The target is proteasome chaperone 3 from Zygosaccharomyces, or possibly one domain of it: MYHKEFTVGFPEEVLPRAELELHSVHFNNKILLQVRCNGEMDATYEVLPRGLEPLQRPLAGFSVDDDEFSGDHMSDWQVICRLGDSNDAQLPVVCTQIGELYRRVIIPSNVDGLYQNDEIQSRGLVITMSSKMWKDNEKNFEKLIFVLGSIKQMYNS

The starting design is a minibinder of 68 residues: NSDEELLLFLLYLLGNLAIAQLSGDPKAFEKVAERIIKKLEEEKESEDTSDEQKEILDMMIEYVKSLQ

The site lies mainly on two helical stretches of the target. One carries Q90, V93, Q97, E100, L101 and R104, and the other carries N140, F141, L144, I145 and L148, while loop residues such as F69 and H73 complete the surface. The binder meets this mixture of hydrophobic and polar side chains chiefly through the first of its three helices.

Every structure and every verdict on binding here is computed rather than measured. Each step makes one change to the template, meaning the best design so far, and a variant replaces the template only if it ranks higher.

The prediction for L11N is a loss of binding. The binder's L11 reaches both helical stretches of the target, touching V93, N140, F141 and L144, whereas the asparagine variant cannot be placed on the target with confidence. A short polar amide is probably a poor substitute for leucine in this largely hydrophobic pocket. L11 stays.

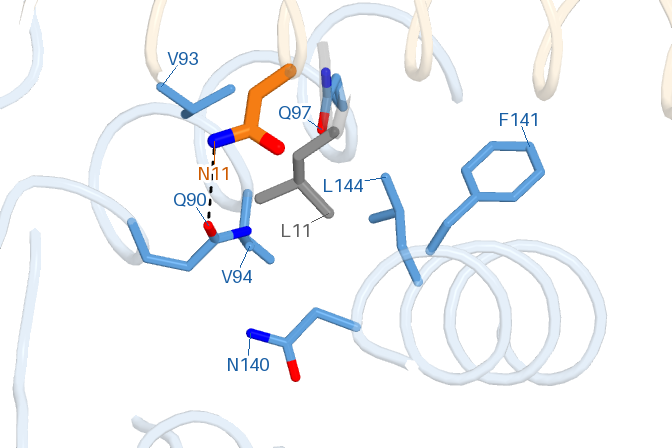
L11N is shown near target V93, N140, F141 and L144, with the old side chain in gray, the new one in orange and target residues in blue. Each close-up shows one of several predicted models, with close polar atoms joined by dashes; only those that persist from model to model count as bonds in the text.

With G15F, predicted affinity goes sharply down. The binder's G15 only grazes target Q97, L144 and L148, and with phenylalanine no reliable binding arrangement emerges. Sparse contact need not mean spare room: the helix probably passes too close to the target here to admit a ring. G15 stays.

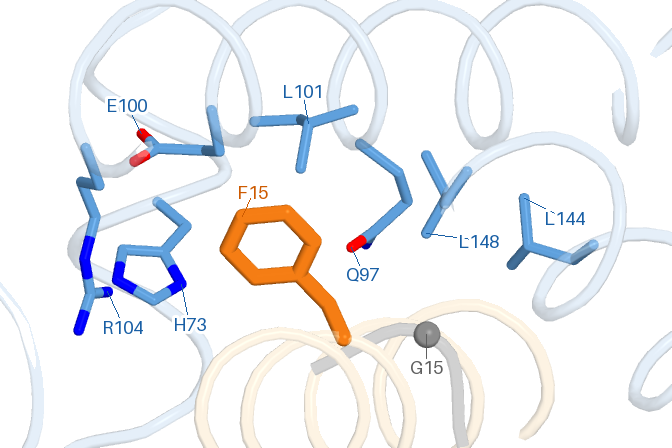
G15F is shown with target Q97, L101, L144 and L148.

As modelled, L8A is a gain for binding. Leucine at this first-helix position rests against target A89 and Q90, while alanine touches only A89. The binder's L11 now reaches Q90, and its R35, in the second helix, forms a salt bridge with target D67. Removing bulk may let the other residues settle more favorably. A8 enters the template.

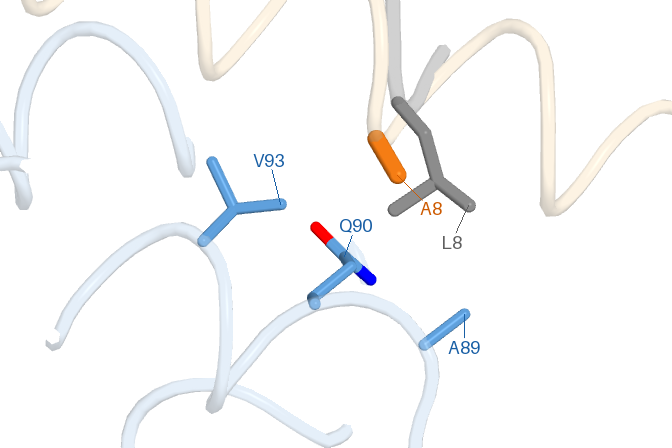
L8A is shown beside target A89, Q90 and V93.

For the L7H variant, binding is expected to improve. The binder's L7 has no stable partner on the target, but histidine lies against N137, a polar neighbor that plausibly suits its ring. Binder N1 and K39 also gain hydrogen bonds to the target backbone at G61 and S63, respectively, and binder E5 meets target F62, although the R35 salt bridge is lost. H7 is carried forward.

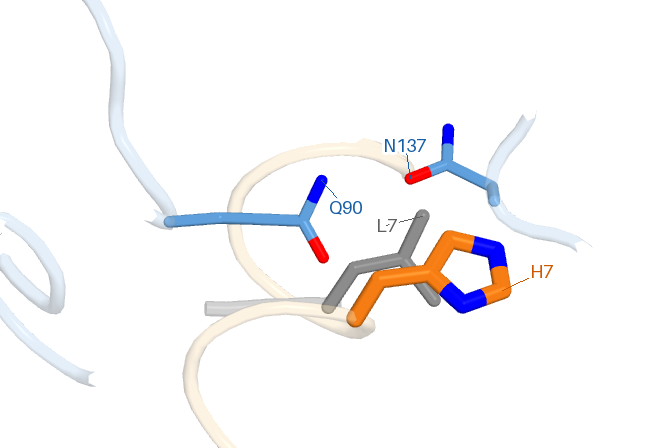
L7H is shown with target Q90 and N137.

For I19V, the computed verdict is worse binding. The binder's I19, farther along the first helix, touches target Q97, E100 and L101. Valine, one carbon smaller, no longer reaches Q97, and binder Y12 loses contact with target L59. Either loss could contribute on this template, which keeps I19.

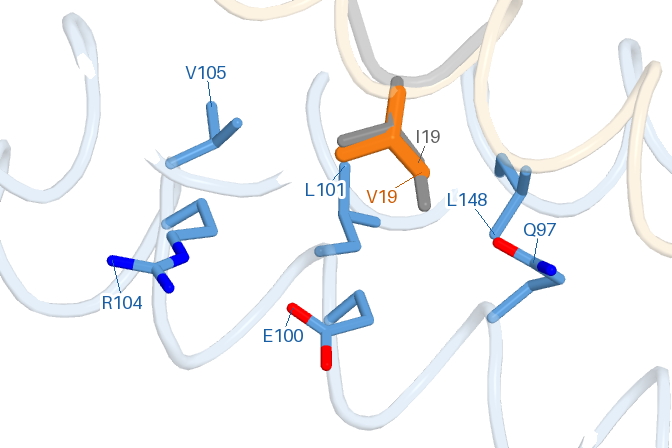
I19V is shown near target Q97, E100 and L101.

Relative to the template, E4Q gives a roughly equivalent predicted binder. Both side chains merely brush target A89 from the start of the first helix, so the charge appears to matter little. Binder N1 loses its hydrogen bond to target G61, and binder Y12 its contact with target V93, at no evident cost. E4 stays.

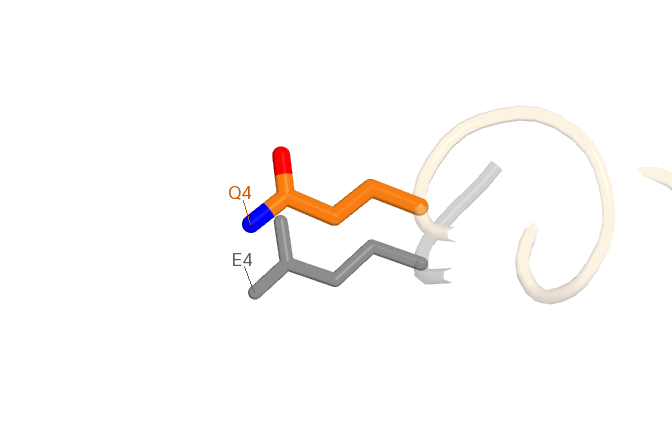
E4Q is shown with no target residue close enough to be drawn.

The prediction for L10F is a loss of binding. Neither side chain holds a steady contact with the target, so local packing does not explain the result. The binder shifts, however: its R35 gains a salt bridge to target D66, while its N1 and E5 lose their contacts around target G61 and F62. The larger ring may act indirectly, and L10 stays.

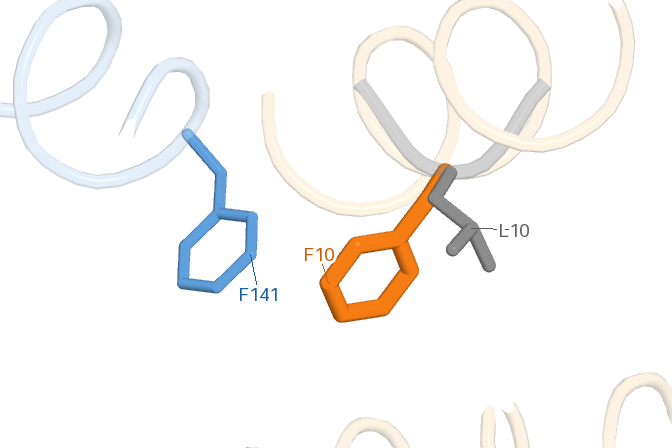
L10F is shown with target F141.

With L14V, predicted affinity goes up. Leucine, midway along the first helix, touches target F141, and valine keeps that contact while adding I145. Its compact, branched shape may fit this hydrophobic patch more closely. The backbone of binder N16 also gains a hydrogen bond to target Q97, although the binder's N-terminal contacts with target G61 and F62 disappear. V14 joins A8 and H7 in the template.

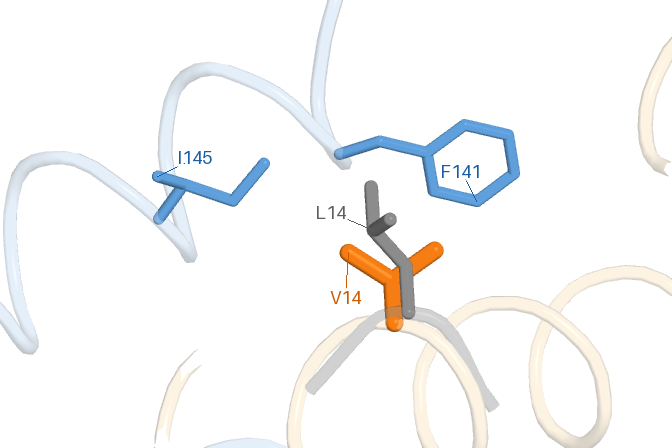
L14V is shown beside target F141 and I145.

As modelled on this new template, I19V makes little difference to binding. Valine again gives up target Q97 and retains E100 and L101, this time also touching R104. A change that was harmful earlier is now about neutral, so its effect appears to depend on the rest of the design. With no gain to keep, the template retains I19.

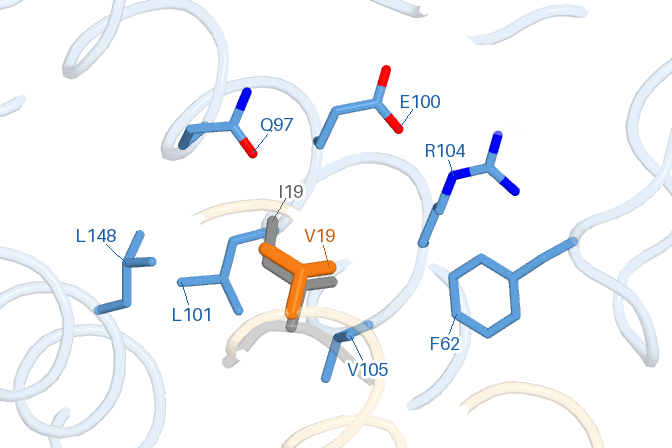
I19V is shown with target Q97, E100, L101 and R104.

For the I19E variant, binding is expected to deteriorate greatly. Glutamate forms a salt bridge with target R104, but it also brings a negative charge close to target E100 and gives up the packing of isoleucine against Q97, E100 and L101. Repulsion and lost hydrophobic contact probably outweigh the new ion pair. The change is discarded.

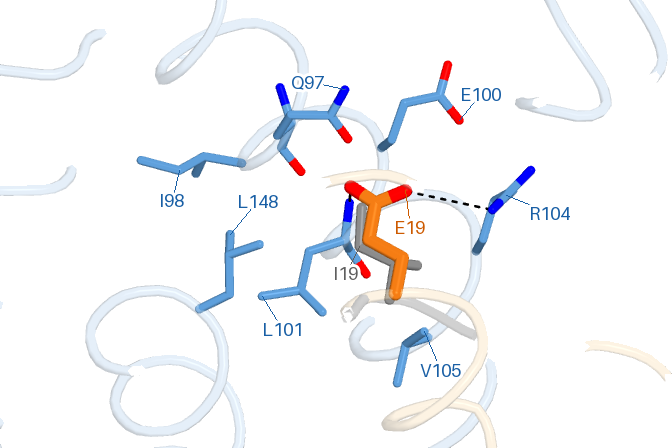
I19E is shown among target Q97, E100, L101 and R104.

For V14Q, the computed verdict is far worse binding. Glutamine touches the same target residues as valine, F141 and I145, so the identity of the partners does not explain the drop. The likely cause is chemical: an amide pressed against nonpolar side chains sheds water without receiving hydrogen bonds in return. V14 stays.

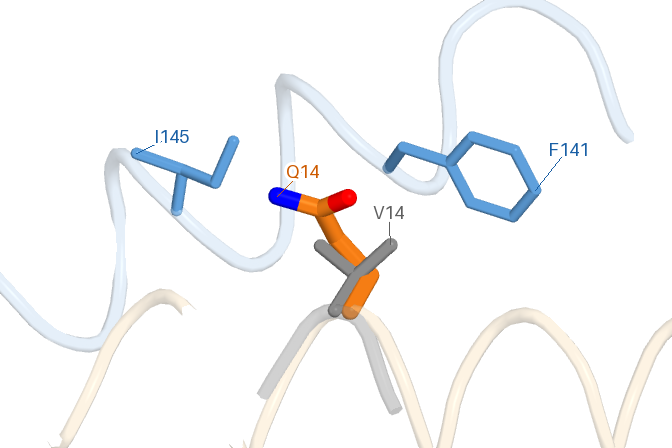
V14Q is shown beside target F141 and I145.

Relative to the template, A18G gives about the same predicted binding. Alanine in the first helix rests on target I145, which glycine hardly reaches, while binder E4 and A8 pick up contact with target A89. The methyl group either contributes little or is compensated for elsewhere. The template keeps A18.

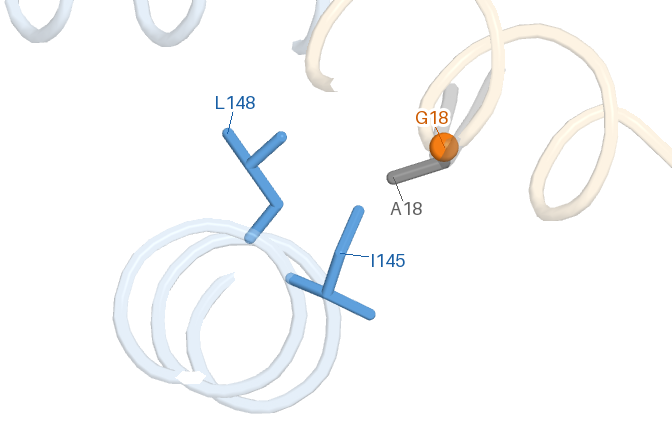
A18G is shown near target I145 and L148.

The prediction for L11Y is a large loss of binding. Tyrosine keeps most of leucine's partners, loses target Q90, extends to V94 and W134, and forms a hydrogen bond with the backbone of N140. Reaching more residues does not guarantee a better fit. The ring may crowd the pocket, and burying its hydroxyl may cost more than the hydrogen bond repays. L11 stays.

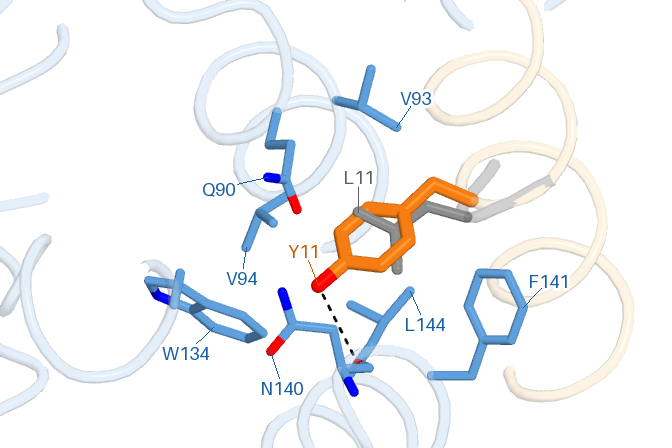
L11Y is shown with target V93, V94, W134, N140, F141 and L144.

With L10A, predicted affinity goes down. In this template the binder's L10 touches target F141, and so does alanine, with binder Y63 also coming into contact with that ring. These contacts offer no clear explanation, though alanine presumably covers less hydrophobic surface. Leucine, which has now outranked both a larger and a smaller residue here, is retained.

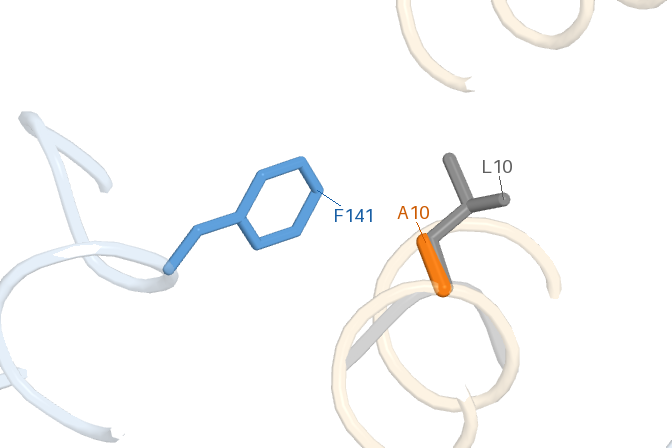
L10A is shown beside target F141.

As modelled, Y63L is essentially neutral for binding. From the binder's third helix, tyrosine only skims target F141, E142 and I145, and leucine makes no lasting contact at all. The position seems too peripheral for this exchange to matter. Y63 stays.

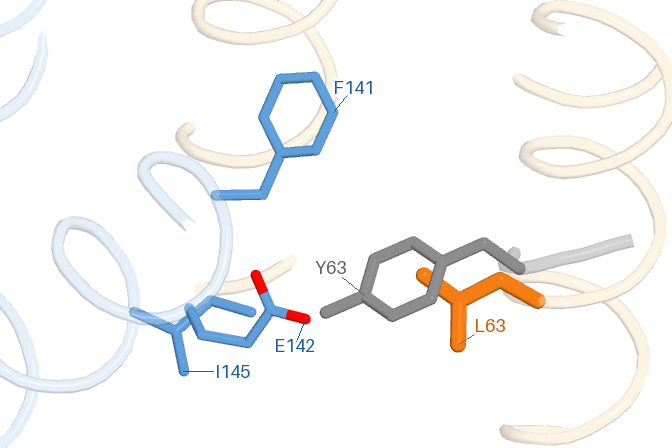
Y63L is shown near target F141, E142 and I145.

For the Y12H variant, binding is expected to remain about the same. The binder's Y12 lies against target M74 and Q97. Histidine lies against H73 and M74 and forms hydrogen bonds to Q97 through both side chain and backbone. The binder shifts, and its N16 exchanges a backbone hydrogen bond to target Q97 for a bond to H73. The two polar networks appear comparable, and Y12 stays.

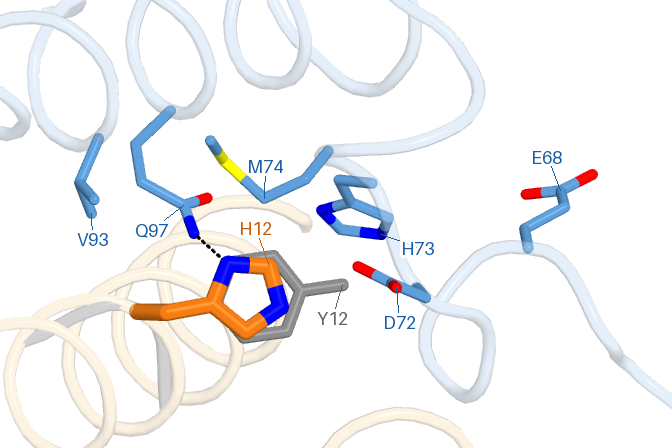
Y12H is shown with target D72, H73, M74 and Q97.

For N16T, the computed verdict is better binding. The binder's N16 bonds to target Q97 through its backbone, whereas threonine does so through its side chain. The backbone of binder Y12 gains a hydrogen bond to Q97 as well, and binder E4 meets target A89. The short hydroxyl side chain may help Q97 engage two successive turns of the first helix. T16 enters the template.

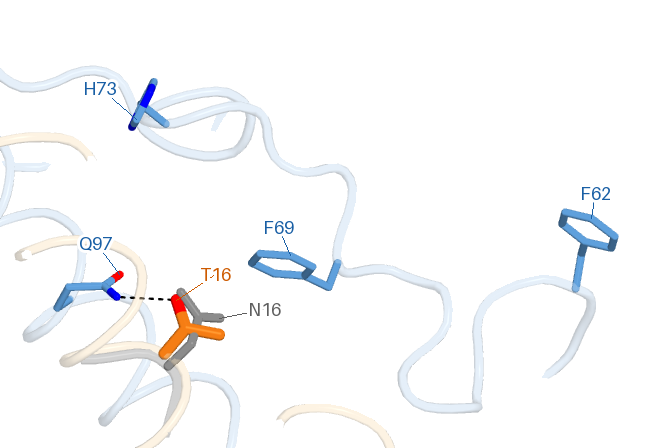
N16T is shown with target F69, H73 and Q97.

Relative to the template that now carries T16, I19V gives a roughly equivalent predicted binder. Valine holds target E100 and L101 and loses Q97, while binder E4 parts from target A89. No contact with target R104 appears this time, so that contact is evidently not required for valine to be tolerated. I19 stays.

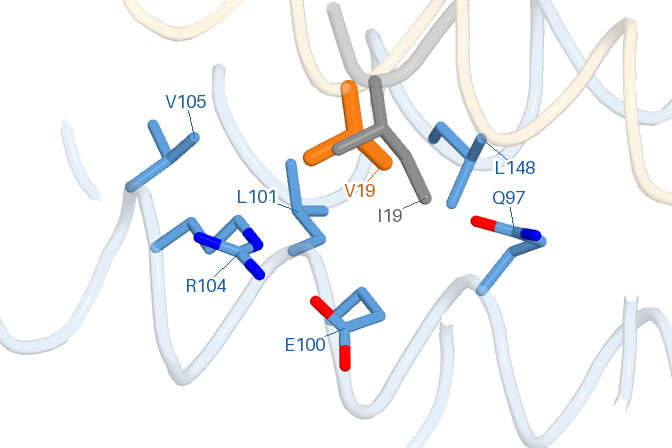
I19V is shown beside target Q97, E100, L101 and R104.

The prediction for L11F is a loss of binding. Phenylalanine retains all of leucine's partners and adds target V94 and W134. Taken with the asparagine and tyrosine variants, this suggests a pocket that selects for shape as well as hydrophobicity, with an aromatic ring fitting poorly even without a hydroxyl. The template keeps L11.

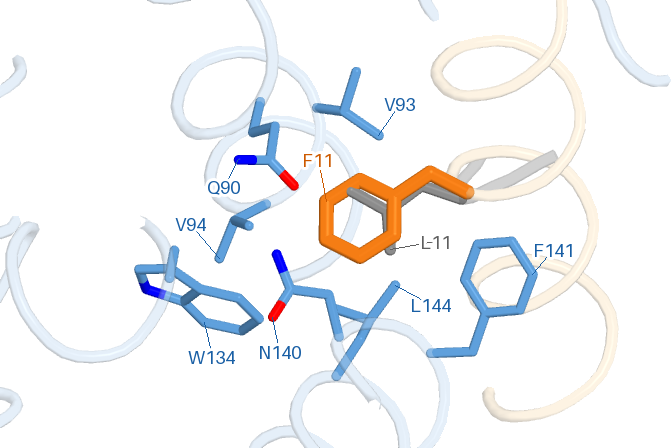
L11F is shown with target Q90, V93, V94, W134, F141 and L144.

The best design overall is L7H+L8A+L14V+N16T, which ranks far above the start in predicted binding and has a confidently modelled interface: NSDEELHAFLLYLVGTLAIAQLSGDPKAFEKVAERIIKKLEEEKESEDTSDEQKEILDMMIEYVKSLQ

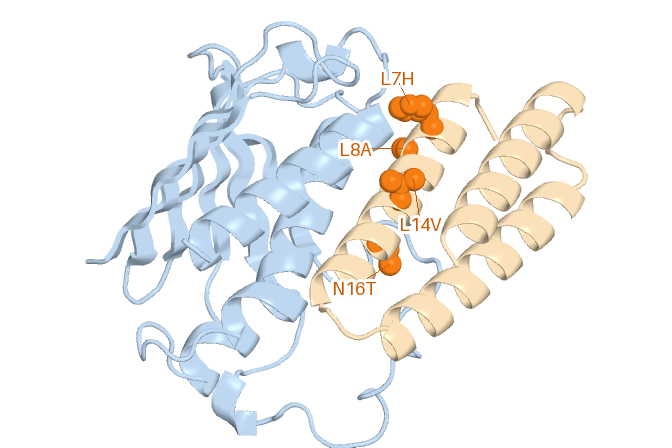
The final complex shows the target in pale blue and the binder in pale orange, with side chains that differ from the start as orange spheres.

Against this target, the predictions favor a helix that presents moderately sized aliphatic side chains to the hydrophobic surface. Binder position 11 favors leucine, set among target V93, F141 and L144. Position 14 favors valine against target F141 and I145, with leucine at position 10 beside it. Position 19 favors isoleucine against target Q97, E100 and L101, and valine at best matches it. Binder L22, lying on target L101 and L148, and M60, on target F141, extend this face, although neither is varied.

On the polar side, the predictions favor hydrogen bonds to target Q97, supplied by the side chain of binder T16 and the backbone at position 12, where tyrosine and histidine do about equally well. Near target A89 and Q90, they favor a small residue at binder position 8 and histidine at position 7, which in the final model bonds to Q90 and touches F141. Binder positions 4, 18 and 63 tolerate the changes tried.

The predictions disfavor a bulky replacement for the binder's G15, aromatic rings at positions 10 and 11, trimming position 10 to alanine, polar amides at 11 and 14, and a negative charge at 19. At these positions, a side chain of suitable size and hydrophobicity appears to count for more than an added hydrogen bond or salt bridge.